Editing an antibody against a plant U-box domain

The target was the U-box domain of Arabidopsis thaliana U-box domain-containing protein 33.

Target sequence: IAPPYFICPIFQEVMQDPHVAADGFTYEAEAIRAWLDSEHDTSPMTNVKLSHTSLIANHALRSAIQEWLQHHL

Starting antibody Fv: VH: QVQLVQSGAEVKKPGASVKVSCKGSGYIFHSLDLHWVRQAPGQRLEWIGEIALFNGNTKYNQKFKGRVTLTVDISASTAYMELSSLRSEDTAVYYCARWLVRPPQRIWGQGTLVTVSS VL: DVVMTQSPLSLPVTPGEPASISCRSSQSLLFSNGRSLLNWYLQKPGQSPQLLIYGSPRRASGVPDRFSGSGSGTDFTLKISRVEAEDVGVYYCMQRLIGQGTFGQGTKVEIK

Structure prediction before any mutation:
């Protein structure tokens, strides 16, 4: 049972490459890029327009996820 | 094979409602969003709205102003578009479409003809 | 409201020759990542639309190299370097950046 913060809101699976968007939420990089490339300029979570489309890798979360996977596999 | 299969053609009277279904197969249904587009005879394509399949959030073309409702039943892998207070101008072919990530591609349903006549 | 204007509305072509379709938006479609959020679709006779170009220059999966998109902001062009018989149909540009989705009038491409 993965903690909710490890789960991509779009793909609904444990993230491999978590990225933070302008809305402050973390998504799988592939998912949020596909969302933005598929004609969206809004938050997937809030439906509010994003101030920018830059994504920032969440290295601490990635490390936490990988450590959790090691202990639950 | 990945596909979207829509419900069959419908004939409705003015003032009625219609609900068109769009069933996905061959992929994980609840990712990203699904769009609805229509085309009246001899007219351009017209965007109706979209629904984010993972959380149900919707966005609508203002032209329809509360007459359209998009929903999803994840367990049935089916999205629905309901259009109420039908008018003769709503006669059109209605399409669902979505973007897939794995593999990356845009897929469309086959279209559903809705005819509104008295 | 955003108005999308295509030209020409009808384009008779000879197989093997190039073709070009213009689309103009009444407002800039430039997105903050430097791309313009304009798509091109082809609707072949009796078929559902298919995506050709998304986010302006990016070709969709499975679309032949002879299709290319160009332009930015308000003026966009779809080019077919060598028209083939299977390219007949109605081509639409579409934007979703500003408010709600808007399609152009369509350009009917047919073999003369």
């Amino acid at each position: 049972i993965a903690p909710p913060y490890f789960i991509c809101p779009i793909f609904q699976e444990v993230m491999q490459d978590p990225h933070v968007a302008a809305d402050g939420f973390t998504y799988e990089a592939e998912a949020i890029r596909a969302w933005l490339d598929s004609e969206h300029d809004t938050s997937p979570m809030t439906n509010v327009k994003l101030s920018h489309t830059s994504l920032i890798a969440n290295h601490a979360l990635r490390s936490a996820i990988q450590e959790w996977l090691q202990h639950h596999l | 094979q990945v596909q979207l299969v829509q419900s069959g053609a419908e004939v409705k009277k003015p003032g009625a409602s219609v609900k068109v279904s769009c069933k996905g197969s061959g992929y994980i249904f609840h990712s990203l969003d699904l769009h609805w587009v229509r085309q009246a005879p001899g007219q351009r394509l017209e965007w109706i709205g979209e629904i984010a399949l993972f959380n149900g959030n919707t966005k609508y073309n203002q032209k329809f102003k509360g007459r359209v409702t998009l929903t999803v039943d994840i367990s049935a892998s089916t999205a629905y578009m309901e259009l109420s207070s039908l008018r003769s101008e709503d006669t059109a072919v209605y399409y669902c479409a979505r973007w897939l990530v794995r593999p990356p591609q845009r897929i469309w349903g086959q279209g559903t003809l809705v005819t509104v006549s008295s | 409201d955003v108005v999308m204007t295509q030209s020409p509305l009808s384009l008779p072509v000879t197989p093997g020759e190039p073709a070009s379709i213009s689309c103009r938006s009444s407002q800039s479609l430039l997105f903050s990542n430097g791309r313009s959020l304009l798509n091109w679709y082809l609707q072949k006779p009796g078929q559902s639309p298919q995506l050709l170009i998304y986010g302006s220059p990016r070709r969709a999966s499975g679309v032949p190299d002879r299709f290319s998109g160009s332009g930015s902001g308000t003026d966009f062009t779809l080019k077919i370097s060598r028209v083939e018989a299977e390219d007949v149909g109605v081509y639409y540009c579409m934007q979703r950046l500003i408010g709600q989705g808007t399609f152009g009038q369509g350009t009917k491409v047919e073999i003369k």

All structures and binding effects were computational predictions, not experimental measurements.

The first design combined heavy p.Ala52Leu/p.Arg106Gln with light p.Phe31Tyr/p.Arg58Asn (each chain numbered sequentially). Heavy Ala52 had touched target Trp35, and light Phe31 target Asp41 and Thr53, while heavy Arg106 and light Arg58 formed salt bridges with target Glu39 and Asp37, respectively. Predicted binding held steady. Leucine and tyrosine kept the old contacts, but both bridges vanished, suggesting they were dispensable or compensated. The starting antibody remained the current lead.

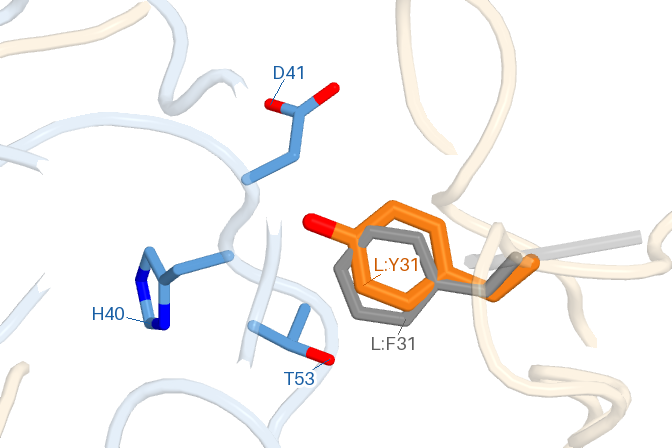
Light p.Phe31Tyr near target His40, Asp41 and Thr53, with the old side chain gray, the new one orange and target residues blue. Here and below, any dashes link polar atoms that lie close in one sampled model; only those that persist from model to model count as bonds in the text.

Next came heavy p.Glu50His with light p.Arg96His/p.Leu97Ala. Heavy Glu50 had hydrogen-bonded to target His40, light Arg96 had paired with target Glu39, and light Leu97 had touched target Asp41. The result was a predicted loss. The antibody could not be placed reliably, leaving the cause unresolved.

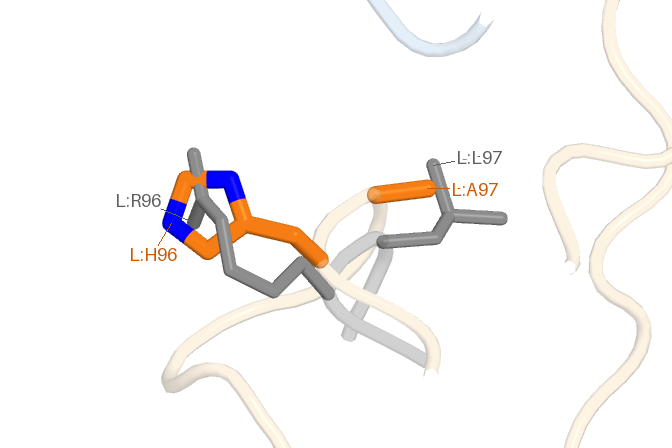
Light p.Arg96His/p.Leu97Ala, with the old binder overlaid on the new pose.

Heavy p.Ala52Val, beside target Trp35, was joined by light p.Asn33Glu/p.Arg96Ser, whose original residues grazed target Thr53 and paired with target Glu39. The prediction hardly moved. Light Glu33 hydrogen-bonded to target Thr53 and Ser54, perhaps offsetting the salt bridge that light Ser96 could not make.

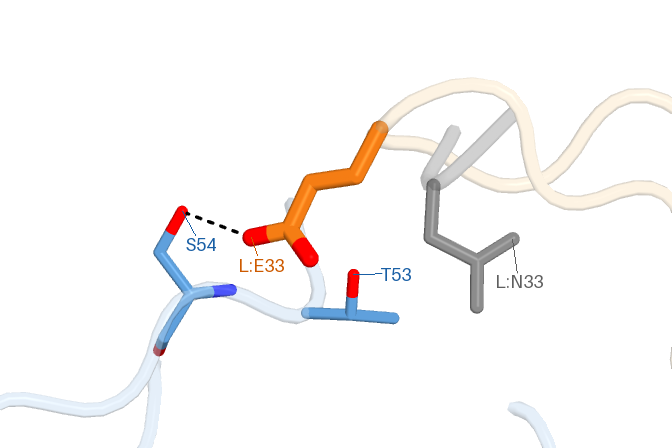
Light p.Asn33Glu with target Thr53 and Ser54.

Light p.Ser56Gly/p.Arg96Ser replaced a serine with no lasting target contact and, again, the partner of target Glu39. The modelled interface deteriorated, and no dependable arrangement emerged. Since light Ser96 had just been tolerated, the accompanying edits probably mattered.

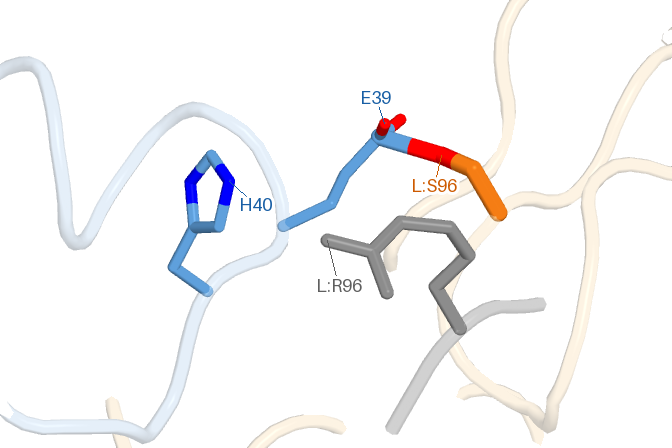
Light p.Arg96Ser with target Glu39 and His40.

Heavy p.Leu32Val/p.Thr58Leu changed a leucine resting against target Ile10, Ala34 and Trp35, and a threonine skimming target Asn47. There was neither a predicted gain nor a loss. Valine reached the same hydrophobic patch, which apparently accepted a shorter aliphatic side chain.

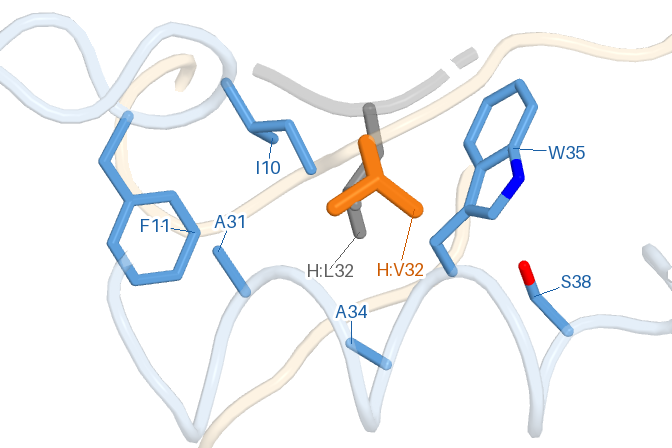
Heavy p.Leu32Val among target Ile10, Phe11, Ala34 and Trp35.

Another design combined heavy p.Ala52Leu with light p.Phe31Tyr/p.Asn33Asp/p.Arg96Glu, at positions facing target Trp35, Asp41, Thr53 and Glu39. A predicted loss followed, with no trustworthy binding geometry. Placing an acid where arginine had met target Glu39 may have caused repulsion, though that edit was not isolated.

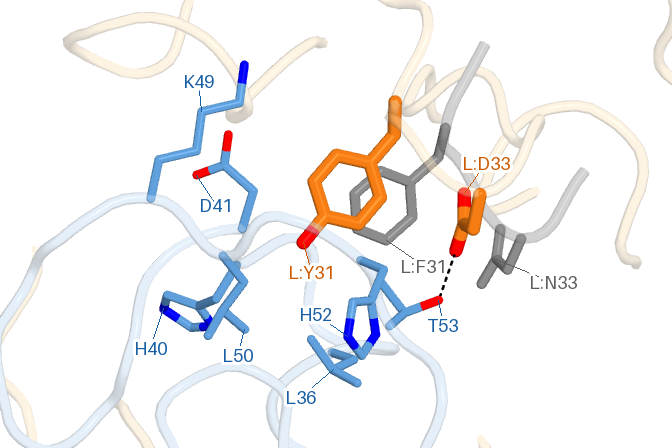
Light p.Phe31Tyr/p.Asn33Asp near target Leu36, His40, Asp41 and Thr53.

Heavy p.Asp33Trp accompanied light p.Phe31Tyr/p.Arg35His/p.Arg96Thr. Heavy Asp33 had touched target Trp35 and hydrogen-bonded to target His40; light Phe31 lay against target Asp41 and Thr53, and the arginines paired with target Asp37 and Glu39. The modelled interface deteriorated. Its geometry was uncertain, but tryptophan's bulk and the reduced positive charge were plausible causes.

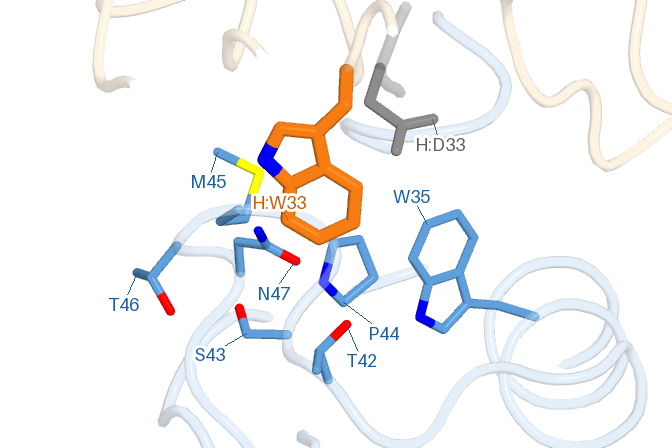
Heavy p.Asp33Trp near target Trp35, Thr42 and Pro44, with the old binder overlaid on the new pose.

Heavy p.Phe54Ile/p.Lys59Ser came with light p.Ser32Leu/p.Met94His. Heavy Phe54 had covered target Pro9, Ile10, Trp35 and Pro44, whereas the others only brushed the target. Predicted binding stayed level. Heavy Ile54 no longer reached target Pro44, but light Leu32 met target Thr53, and hydrogen bonds to target Glu13 and Asn47 appeared elsewhere, possibly compensating.

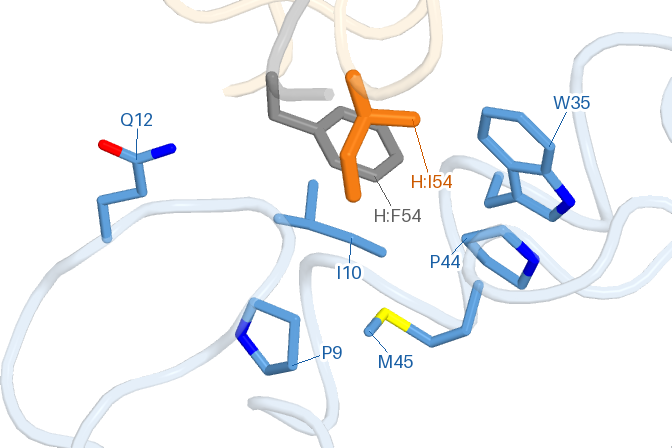
Heavy p.Phe54Ile with target Pro9, Ile10, Trp35 and Pro44.

The next design carried heavy p.Leu34Ser/p.Ala52Val and light p.Arg96Ser/p.Ile98Gly. Of the replaced residues, only heavy Ala52 and light Arg96 had made consistent contacts, with target Trp35 and Glu39. The modelled interface improved, and this became the current lead. Heavy Val52 stayed against target Trp35, light Ser96 merely grazed target Glu39, and heavy His30 shifted from target Gln12 to Phe11 and Glu13. Shrinking the two noncontacting residues may have let the loops settle differently, although no edit could be credited alone.

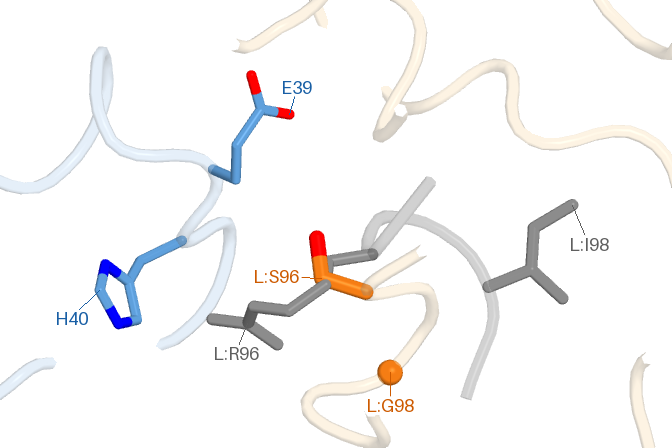
Light p.Arg96Ser/p.Ile98Gly with target Glu39 and His40.

On that background, heavy p.Phe29His/p.His30Met replaced a phenylalanine that skimmed target Glu13 and a histidine that hydrogen-bonded to it while touching target Phe11. The prediction was essentially unchanged. Heavy His29 took over the hydrogen bond and heavy Met30 kept the packing, apparently dividing the same work between them.

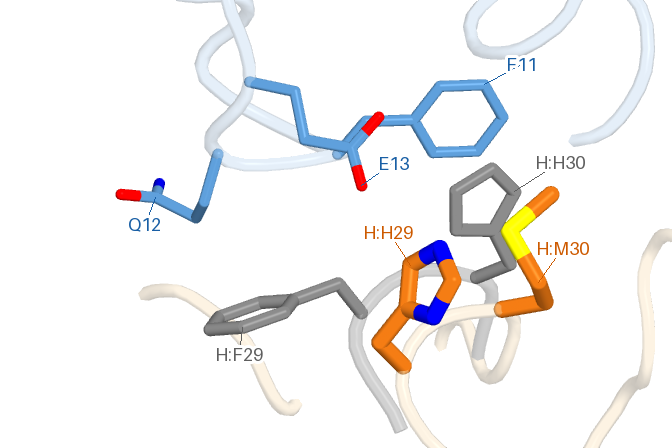
Heavy p.Phe29His/p.His30Met with target Phe11, Gln12 and Glu13.

Heavy p.Arg102His and light p.Asn33Leu/p.Tyr54Lys altered, respectively, a salt bridge to target Glu30 and packing against target Thr53 and Asp37. The modelled interface fared about as well as before. Those contacts faded, but new hydrogen bonds from light Ser32 to target Thr53 and from light Arg35 to the target Leu36 backbone may have made up the difference.

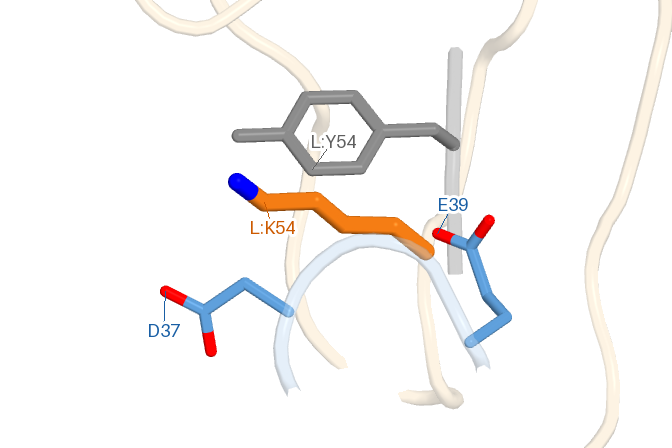
Light p.Tyr54Lys with target Asp37 and Glu39.

Heavy p.Phe29Glu/p.Val52Ala changed the phenylalanine bordering target Glu13 and restored alanine where valine had touched target Trp35. A large predicted gain made this the current lead. Heavy Glu29 had no persistent target contact, and heavy Ala52 still met target Trp35. Hydrogen bonds appeared from the heavy Thr58 backbone to target Asn47 and from light Ser32 to target Thr53. The effect may have been indirect, since the edited residues' own contacts did not explain it.

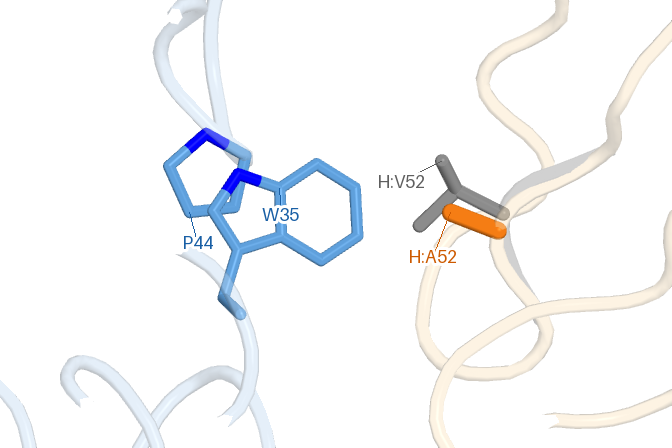
Heavy p.Val52Ala with target Trp35 and Pro44.

Heavy p.Ala52Leu was then tried with light p.Asn33Glu/p.Ser56Ala/p.Pro57Ser. The alanine had rested on target Trp35, the asparagine had brushed target Asp37 and Thr53, and the others lacked stable contacts. No clear predicted change resulted. Leucine retained target Trp35; a new hydrogen bond from heavy Lys59 to target Asn47 perhaps helped offset those lost between heavy Asn57 and the target backbone.

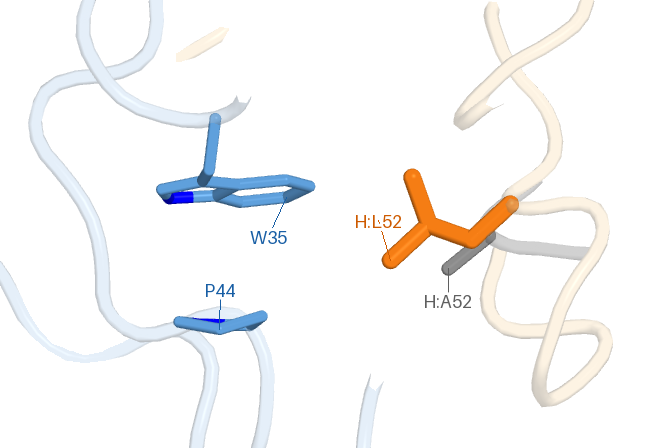
Heavy p.Ala52Leu with target Trp35 and Pro44.

Heavy p.Asp33His/p.His35Thr/p.Asn57Gln was paired with light p.Gly55Tyr. Heavy Asp33 had hydrogen-bonded to target His40, which heavy His35 grazed. Heavy Asn57 had bonded to the backbone of target Pro44 and Met45, while light Gly55 had no regular partner. The modelled interface deteriorated sharply. Heavy His33 now bonded to target Ser38, heavy Gln57 held only target Met45, and light Tyr55 made glancing contacts. The larger side chains may have disturbed closely spaced polar interactions.

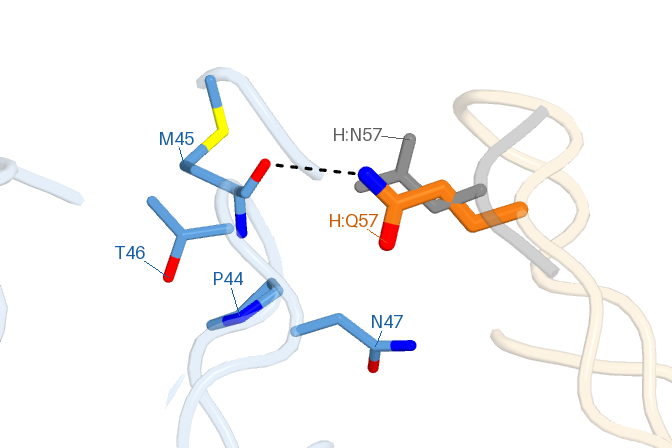
Heavy p.Asn57Gln with target Pro44, Met45, Thr46 and Asn47.

Heavy p.Ser34Asp was combined with light p.Asn33Asp/p.Gly98Gln. The serine had lacked firm contacts, the asparagine had skimmed target Asp37 and Thr53, and the glycine's backbone had hydrogen-bonded to target Asp41. This brought a predicted gain, and the edits were kept. Light Asp33 settled against target Thr53, and light Gln98 preserved the backbone bond. Light Arg35 added contacts with target Leu36 and Asp37, perhaps outweighing lost hydrogen bonds, including that from heavy Asp33 to target His40.

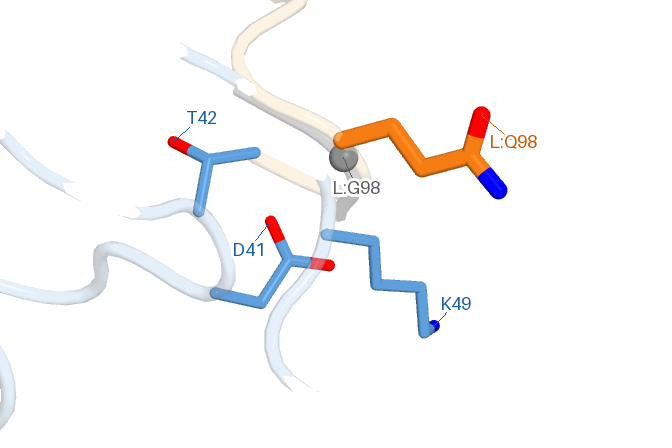
Light p.Gly98Gln with target Asp41, Thr42 and Lys49.

That design was the best overall, with a confidently modelled interface and a large predicted gain over the start. It carried heavy p.Phe29Glu/p.Leu34Asp and light p.Asn33Asp/p.Arg96Ser/p.Ile98Gln.

Final sequence: VH: QVQLVQSGAEVKKPGASVKVSCKGSGYIEHSLDDHWVRQAPGQRLEWIGEIALFNGNTKYNQKFKGRVTLTVDISASTAYMELSSLRSEDTAVYYCARWLVRPPQRIWGQGTLVTVSS VL: DVVMTQSPLSLPVTPGEPASISCRSSQSLLFSDGRSLLNWYLQKPGQSPQLLIYGSPRRASGVPDRFSGSGSGTDFTLKISRVEAEDVGVYYCMQSLQGQGTFGQGTKVEIK

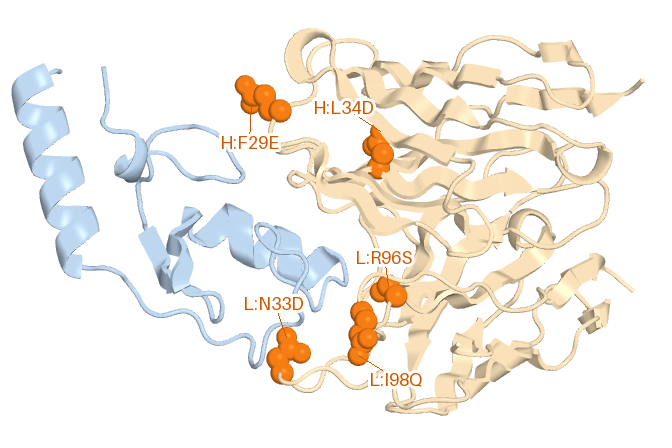
The whole final complex, with the target pale blue, the binder pale orange and side chains differing from the start as orange spheres.

The predictions favored hydrophobic side chains at heavy Leu32, Phe54 and Val101 over the target patch formed by Ile10, Phe11, Ala34, Trp35 and Pro44. Alanine sufficed at heavy position 52. Polar groups bordered this patch, with heavy Glu50 bonding to target His40, and heavy Asn55 and Asn57 to the target backbone around Pro44. The target's acidic Glu30, Asp37 and Glu39 were met by positive charges from heavy Arg102 and light Arg35 and Arg58, although some salt bridges were expendable. Aromatic light Phe31 and short, polar light Ser32 and Asp33 covered target Thr53.

The predictions also favored combinations that replaced hydrophobic residues making little target contact, at heavy positions 29 and 34 and light position 98. Serine suited light position 96 only in some combinations, and designs with histidine, glutamate or threonine there showed predicted losses. On evidence from grouped edits alone, the models argued for avoiding an acid facing target Glu39 and extra bulk at heavy positions 33 and 57 or light position 55.